Q: The target is an AbrB/MazE/SpoVT family DNA-binding domain-containing protein from Oceanobacillus, possibly just one domain of it.

Target sequence: MKCETITLPNKRDQLTNTGIICKLNKRMTITIPKKIRKRLSLMAGDEVAISMIAKSNELIIRKVIEDTLDNKMIINEKGAIRIPIELRRFLSLENGDLFLLNLKDHGPFISLKKLSK

Starting nanobody, numbered sequentially along the chain: QVQLVESGGGVVQTGDSLMLSCTVSGHIPSSNYVGWFRQTPRKQREFVAAIKWSDGSTIYGNSVKGRFTVSRDNAKNMVYLRMNSLKPEDTAVYFCAVDLPQEDGDDTTIEFAYWGQGTQVTVSS

A: Every structure and binding outcome here is computed, and none is measured.

Q: Round one puts valine in place of the binder's Ile59 and serine in place of its Ile110. Keep or toss?

A: Toss; predicted binding worsens. In CDR2, Ile59 rests against the target's Leu98 and Leu115, while the shorter valine reaches only Leu115. In CDR3, serine retains Ile110's backbone hydrogen bond and contact with target Ile21, but the nanobody shifts position. Both replacements remove nonpolar surface, which may be the cost, though neither can be blamed individually. The starting design remains the template, the best so far and the base for the next round.

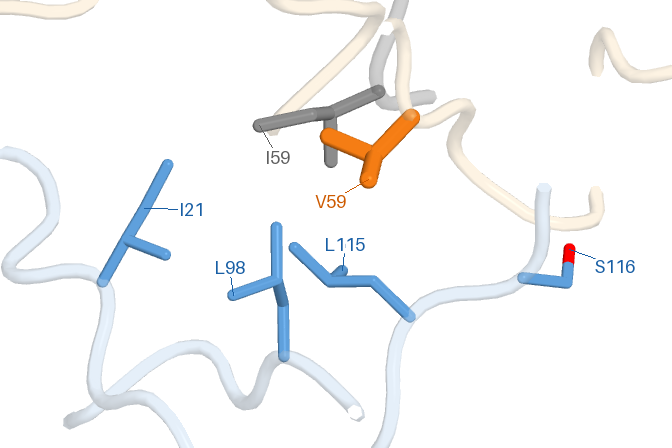
Valine in place of binder Ile59 near target Ile21, Leu98, Leu115 and Ser116, with the old side chain gray, the new one orange and target residues blue. Throughout, dashed lines are the polar contacts of just the one model drawn; the text follows the consensus of the predictions, so the two can differ.

Q: Say what leucines in place of Asp107 and Phe112, both in CDR3, do to the interaction.

A: They loosen it sharply in the prediction. In the template, Asp107 forms a salt bridge with target Lys23, and Phe112 makes a backbone hydrogen bond with target Gly19. The variant has no reliable binding position. Leucine cannot pair with a charge or reproduce an aromatic ring, but this round cannot separate those losses. Both replacements are dropped.

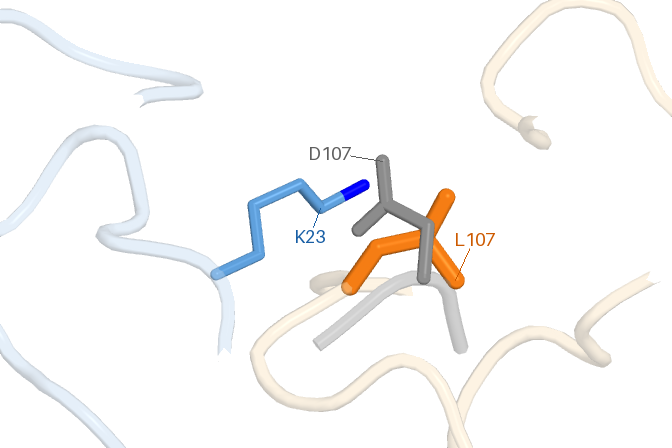
Leucine in place of binder Asp107, with target Lys23.

Q: Does aspartate in place of the binder's Glu111 leave binding unchanged?

A: No, predicted binding goes up. This CDR3 residue keeps its contact with target Ile20 and its salt bridge to the helix residue Lys35, although it no longer lies against that lysine. Framework Arg45 also gains a hydrogen bond to the backbone of target Asn17. Aspartate is one carbon shorter, so it may hold the same charge in place with less flexibility. Asp111 enters the template.

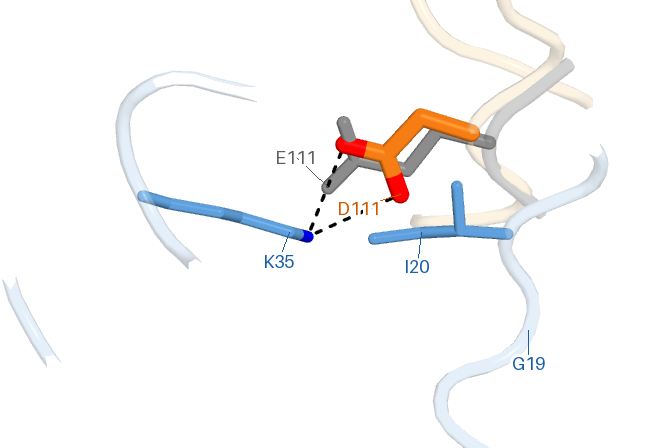
Aspartate in place of binder Glu111, with target Gly19, Ile20 and Lys35.

Q: Suppose leucine goes in place of the binder's Phe112 on its own. What happens to binding?

A: Predicted binding decreases steeply. Phe112 lies against target Gly19 and hydrogen-bonds to its backbone, whereas the leucine variant yields no trustworthy complex. Glycine has no side chain, so it leaves a flat surface that plausibly suits a ring better than a branched chain. This replacement alone is enough to disrupt the modelled complex, and Phe112 stays.

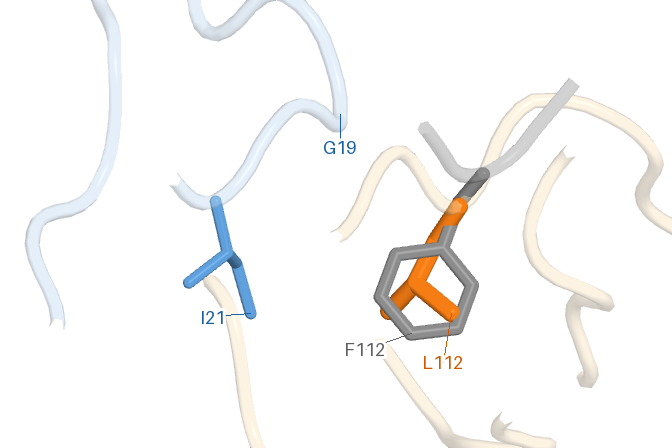
Leucine in place of binder Phe112, laid onto the earlier design's pose, with target Gly19 and Ile21.

Q: Valine in place of the binder's Asp111: keep or toss, binding-wise?

A: Toss; computed binding is far worse. Valine still touches target Ile20 but cannot form the salt bridge with Lys35. Framework Gln44 and Arg45 also lose hydrogen bonds to the target's backbone at Leu15 and Asn17. New contacts with target Leu115 and Ser116 evidently do not compensate, which suggests that nonpolar contact alone is insufficient at 111.

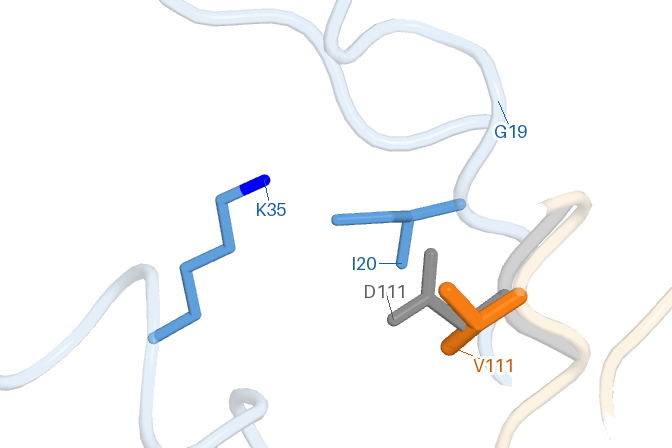
Valine in place of binder Asp111, with target Gly19, Ile20 and Lys35.

Q: What do tyrosine in place of the binder's Asp107 and serine in place of its Ile110 do to the interaction?

A: They are predicted to loosen it greatly. In this template Asp107 only grazes target Lys23, while Ile110 sits against target Ile21 and bonds to its backbone. The variant finds no dependable placement. A bulky ring at 107, a small polar group at 110, or both could be responsible. Neither is kept.

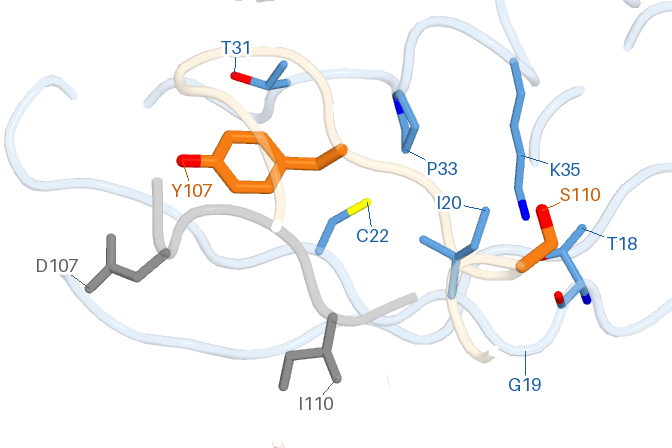
Tyrosine in place of binder Asp107 and serine in place of Ile110, laid onto the earlier design's pose, with target residues including Ile20, Cys22, Thr31 and Pro33.

Q: Is binding unchanged with leucine in place of the binder's Ile110?

A: No, predicted binding goes down a long way. Isoleucine's backbone bond and packing with target Ile21 give way to a complex too uncertain to interpret. The two side chains match in size, so shape is the likely issue. Isoleucine branches next to the backbone, which favors the extended conformation used to pair with a target strand. Ile110 stays.

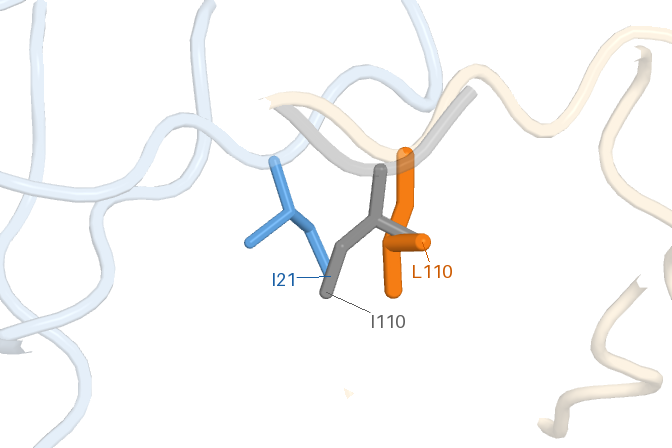
Leucine in place of binder Ile110, with target Ile21.

Q: Now serine goes in place of Thr108 and valine in place of Thr109, in CDR3. What happens to binding?

A: Predicted binding increases. Ser108 preserves the backbone hydrogen bond with target Lys23 and adds a hydrogen bond to target Thr31. Position 109 moves from touching the target's Cys22 and Pro33 to touching Thr31 and Pro33. Valine has a methyl where threonine has a hydroxyl, which may suit the nonpolar proline ring. This round cannot divide the credit, and both replacements join the template.

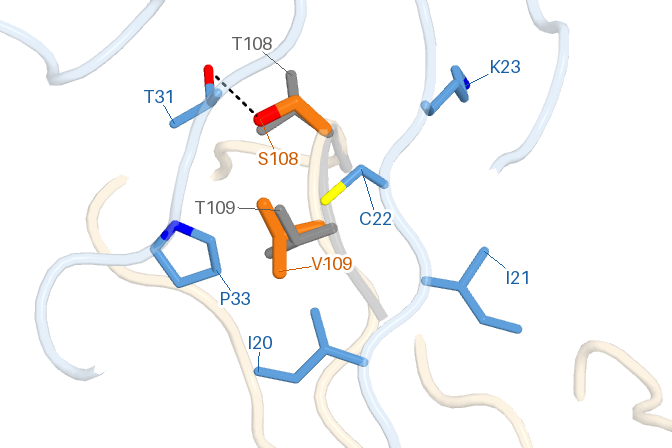
Serine in place of binder Thr108 and valine in place of Thr109, with target residues including Cys22, Lys23, Thr31 and Pro33.

Q: Keep or toss asparagine in place of the binder's Asp111?

A: Toss; modelled binding worsens. Asparagine maintains the contact with target Ile20, but the salt bridge to Lys35 disappears. Because it is nearly the same shape as aspartate, and neutral, the comparison points to the negative charge as the useful feature.

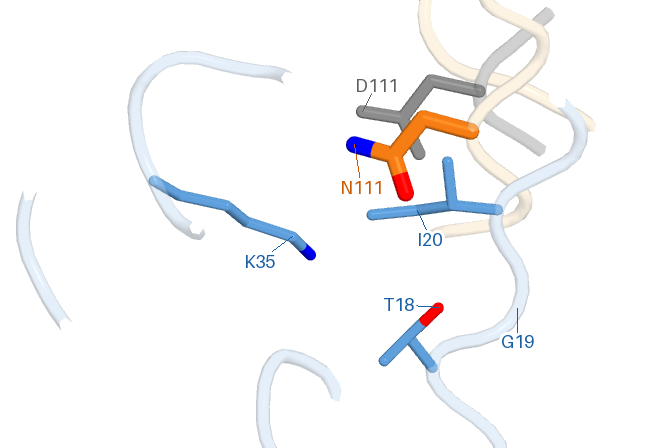
Asparagine in place of binder Asp111, with target Thr18, Gly19, Ile20 and Lys35.

Q: Say what aspartate in place of the binder's Ser108, together with valine in place of its Asp111, does to the interaction.

A: The pair loosens the predicted interaction. Asp108 keeps the backbone bond to target Lys23 and trades the hydrogen bond with Thr31 for one with target Asn25. Val111 again touches Ile20 without a salt bridge to Lys35, and the binder's Asp107 loses its bridge to Lys23. An acid at 108 apparently does not make up for those losses, though its own effect is unresolved. The template stands.

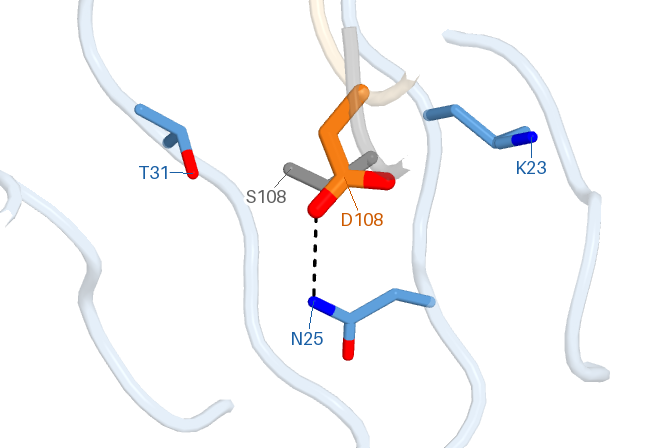
Aspartate in place of binder Ser108, with target Lys23, Asn25 and Thr31.

Q: Does putting threonine back in place of the binder's Val109 leave binding unchanged?

A: No, computed binding goes down. The side chain returns from target Thr31 and Pro33 to Cys22 and Pro33. Since Ser108 is still present, this isolates a contribution from valine, probably because this patch prefers a wholly nonpolar group to a hydroxyl. Val109 is retained.

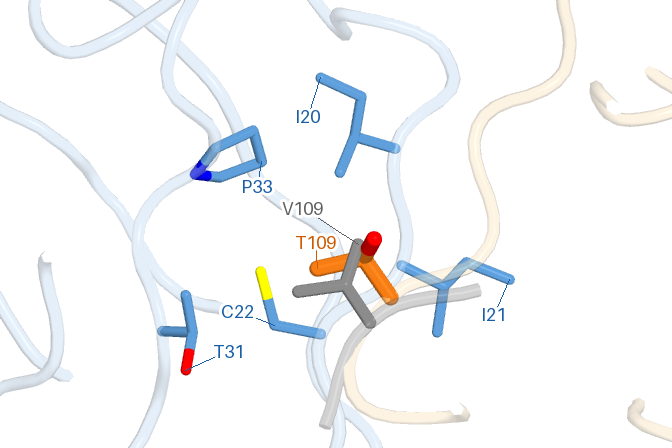
Threonine in place of binder Val109, with target residues including Cys22, Thr31 and Pro33.

Q: If asparagine goes in place of Ile59 in CDR2, what happens to binding?

A: Binding is predicted to increase. Ile59 touches only target Leu98 in this template, while asparagine reaches Leu115 too. The binder's Tyr33 gains contact with Leu98, and its Gln44 and Arg45 gain contacts with target Asn17, although framework Asn62 loses its hold on target Lys114 through Ser116. A polar residue beside two leucines is no obvious improvement, so the benefit may come from how the whole nanobody settles. Asn59 joins the template.

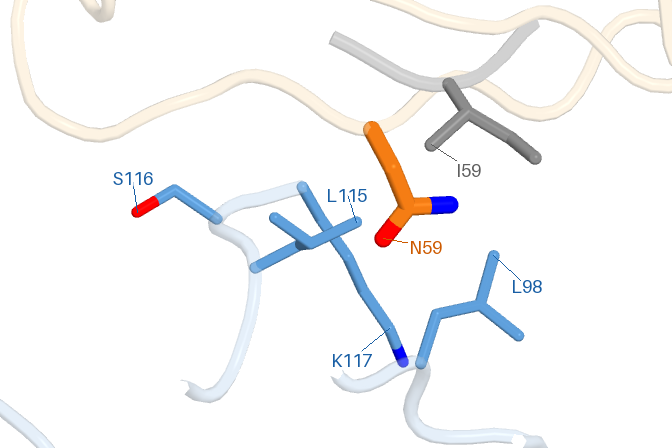
Asparagine in place of binder Ile59, with target Leu98, Leu115, Ser116 and Lys117.

Q: Leucine in place of the binder's Ile110, this time on the updated template: keep or toss?

A: Toss; predicted binding worsens greatly. Leucine keeps the backbone bond with target Ile21 and, like isoleucine, touches Ile21 and Leu98. The visible loss is the salt bridge from binder Asp107 to target Lys23. Different branching may disturb the loop, but the contacts do not fully explain so large a drop.

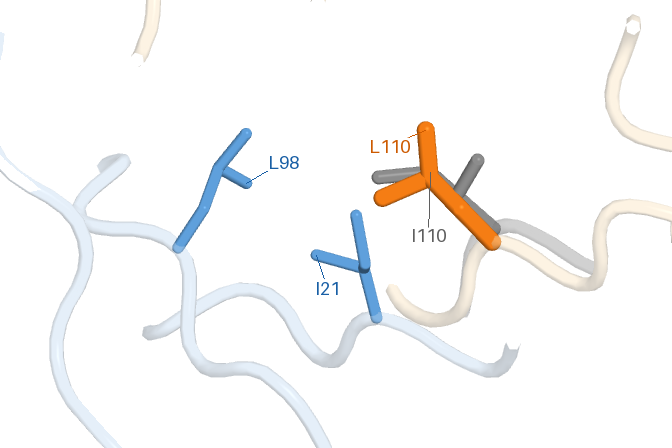
Leucine in place of binder Ile110, with target Ile21 and Leu98.

Q: What does threonine in place of the binder's Ile110 do to the interaction?

A: It loosens the modelled interaction severely. The backbone bond with target Ile21 and the packing against Ile21 and Leu98 vanish, leaving a contact with Ile20. The nanobody shifts, and its framework loses contacts with target Leu15, Asn17 and Gly19. Threonine branches like isoleucine but is smaller and polar, so this site seems to need nonpolar bulk as well as shape. Ile110 remains.

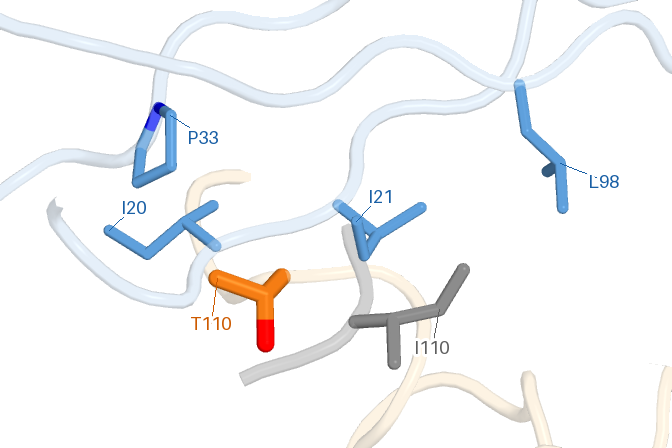
Threonine in place of binder Ile110, with target Ile20, Ile21, Pro33 and Leu98.

Q: Does glutamine in place of Tyr33 in CDR1 leave binding unchanged?

A: No, predicted binding goes down sharply. Tyrosine rests on target Leu98, whereas glutamine makes no lasting contact. The binder's Lys52 is no longer close to the like charge of target Lys23, but that relief is evidently not enough. A broad ring probably covers the leucine better than a flexible polar chain does, and Tyr33 stays.

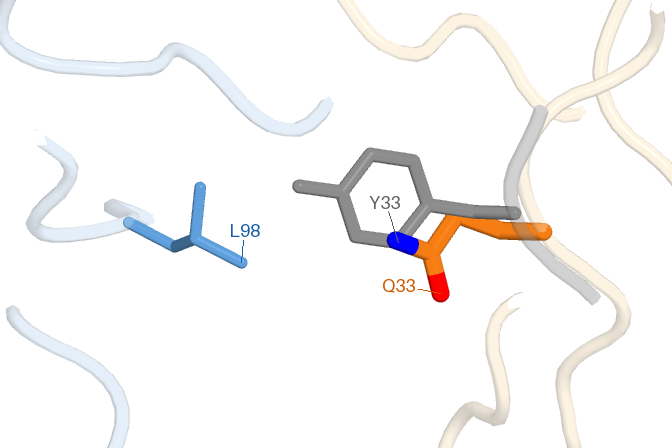
Glutamine in place of binder Tyr33, with target Leu98.

Q: Suppose isoleucine goes in place of the binder's Ser108. What happens to binding?

A: Predicted binding decreases substantially. Serine's backbone bond to target Lys23 is lost, and isoleucine finds no steady partner. The nanobody moves, parting its Asp107 from Lys23 and its Val109 from target Thr31, while its Asp104 picks up target Thr31, Lys34 and Arg37. Serine, threonine and aspartate all keep the backbone bond at 108, so a larger nonpolar group may fit poorly. The template is unchanged.

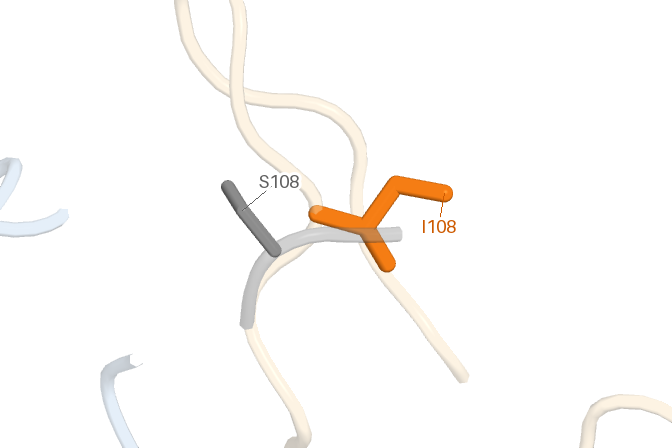
Isoleucine in place of binder Ser108, with the old binder laid onto the new pose and no target residue close enough to be drawn.

Q: Phenylalanine in place of the binder's Tyr33, and proline in place of its Ser108: keep or toss?

A: Toss; computed binding is much worse. Phenylalanine preserves the contact with target Leu98, but proline loses the backbone bond to target Lys23. Framework Gln44 also lets go of target Leu15 and Asn17. Proline restricts the backbone and has no amide hydrogen to donate, making it the likelier cause, though neither replacement is tested alone.

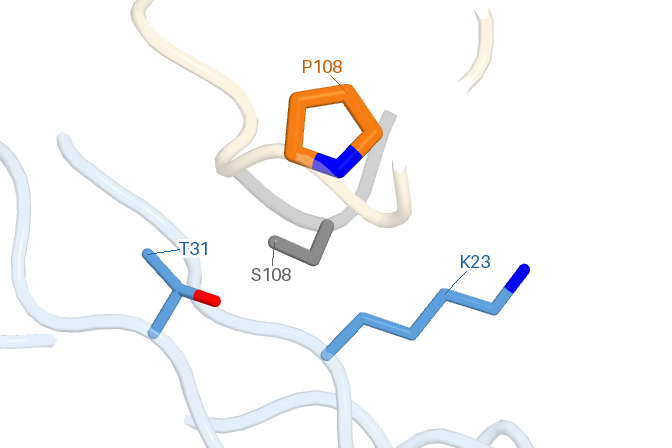
Proline in place of binder Ser108, with target Lys23 and Thr31.

Q: Which design comes out best overall?

A: The template from round twelve, carrying Asn59, Ser108, Val109 and Asp111. It is predicted to bind far better than the starting design, with a confidently modelled interface.

Final sequence: QVQLVESGGGVVQTGDSLMLSCTVSGHIPSSNYVGWFRQTPRKQREFVAAIKWSDGSTNYGNSVKGRFTVSRDNAKNMVYLRMNSLKPEDTAVYFCAVDLPQEDGDDSVIDFAYWGQGTQVTVSS

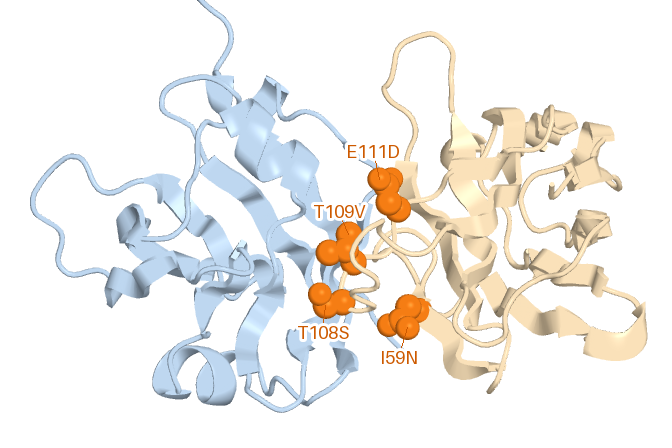
The final complex, with the target pale blue, the binder pale orange and the side chains that differ from the start shown as orange spheres.

Q: What does this target want from a binder?

A: The predictions favor a CDR3 that runs along the target's strand, with backbone hydrogen bonds from binder 108 to Lys23 and from 110 to Ile21. They favor a small polar residue at 108, valine at 109 against target Pro33, and isoleucine at 110 against target Ile21 and Leu98. Position 111 does best with a short acid facing target Lys35, and 112 with phenylalanine near target Gly19 and Ile21. Binder Asp107 pairs with target Lys23, though it is never changed alone.

Outside CDR3, the models favor a ring at 33 over target Leu98 and asparagine at 59. The framework supplies untested support, with Gln44 and Arg45 at the target's loop around Asn17, and Phe47 on target Ile21, Leu100 and Leu115.

The predictions argue against removing the charge at 111, losing the rings at 33 or 112, and placing isoleucine or probably proline at 108. At 110, even a swap as conservative as leucine is best avoided.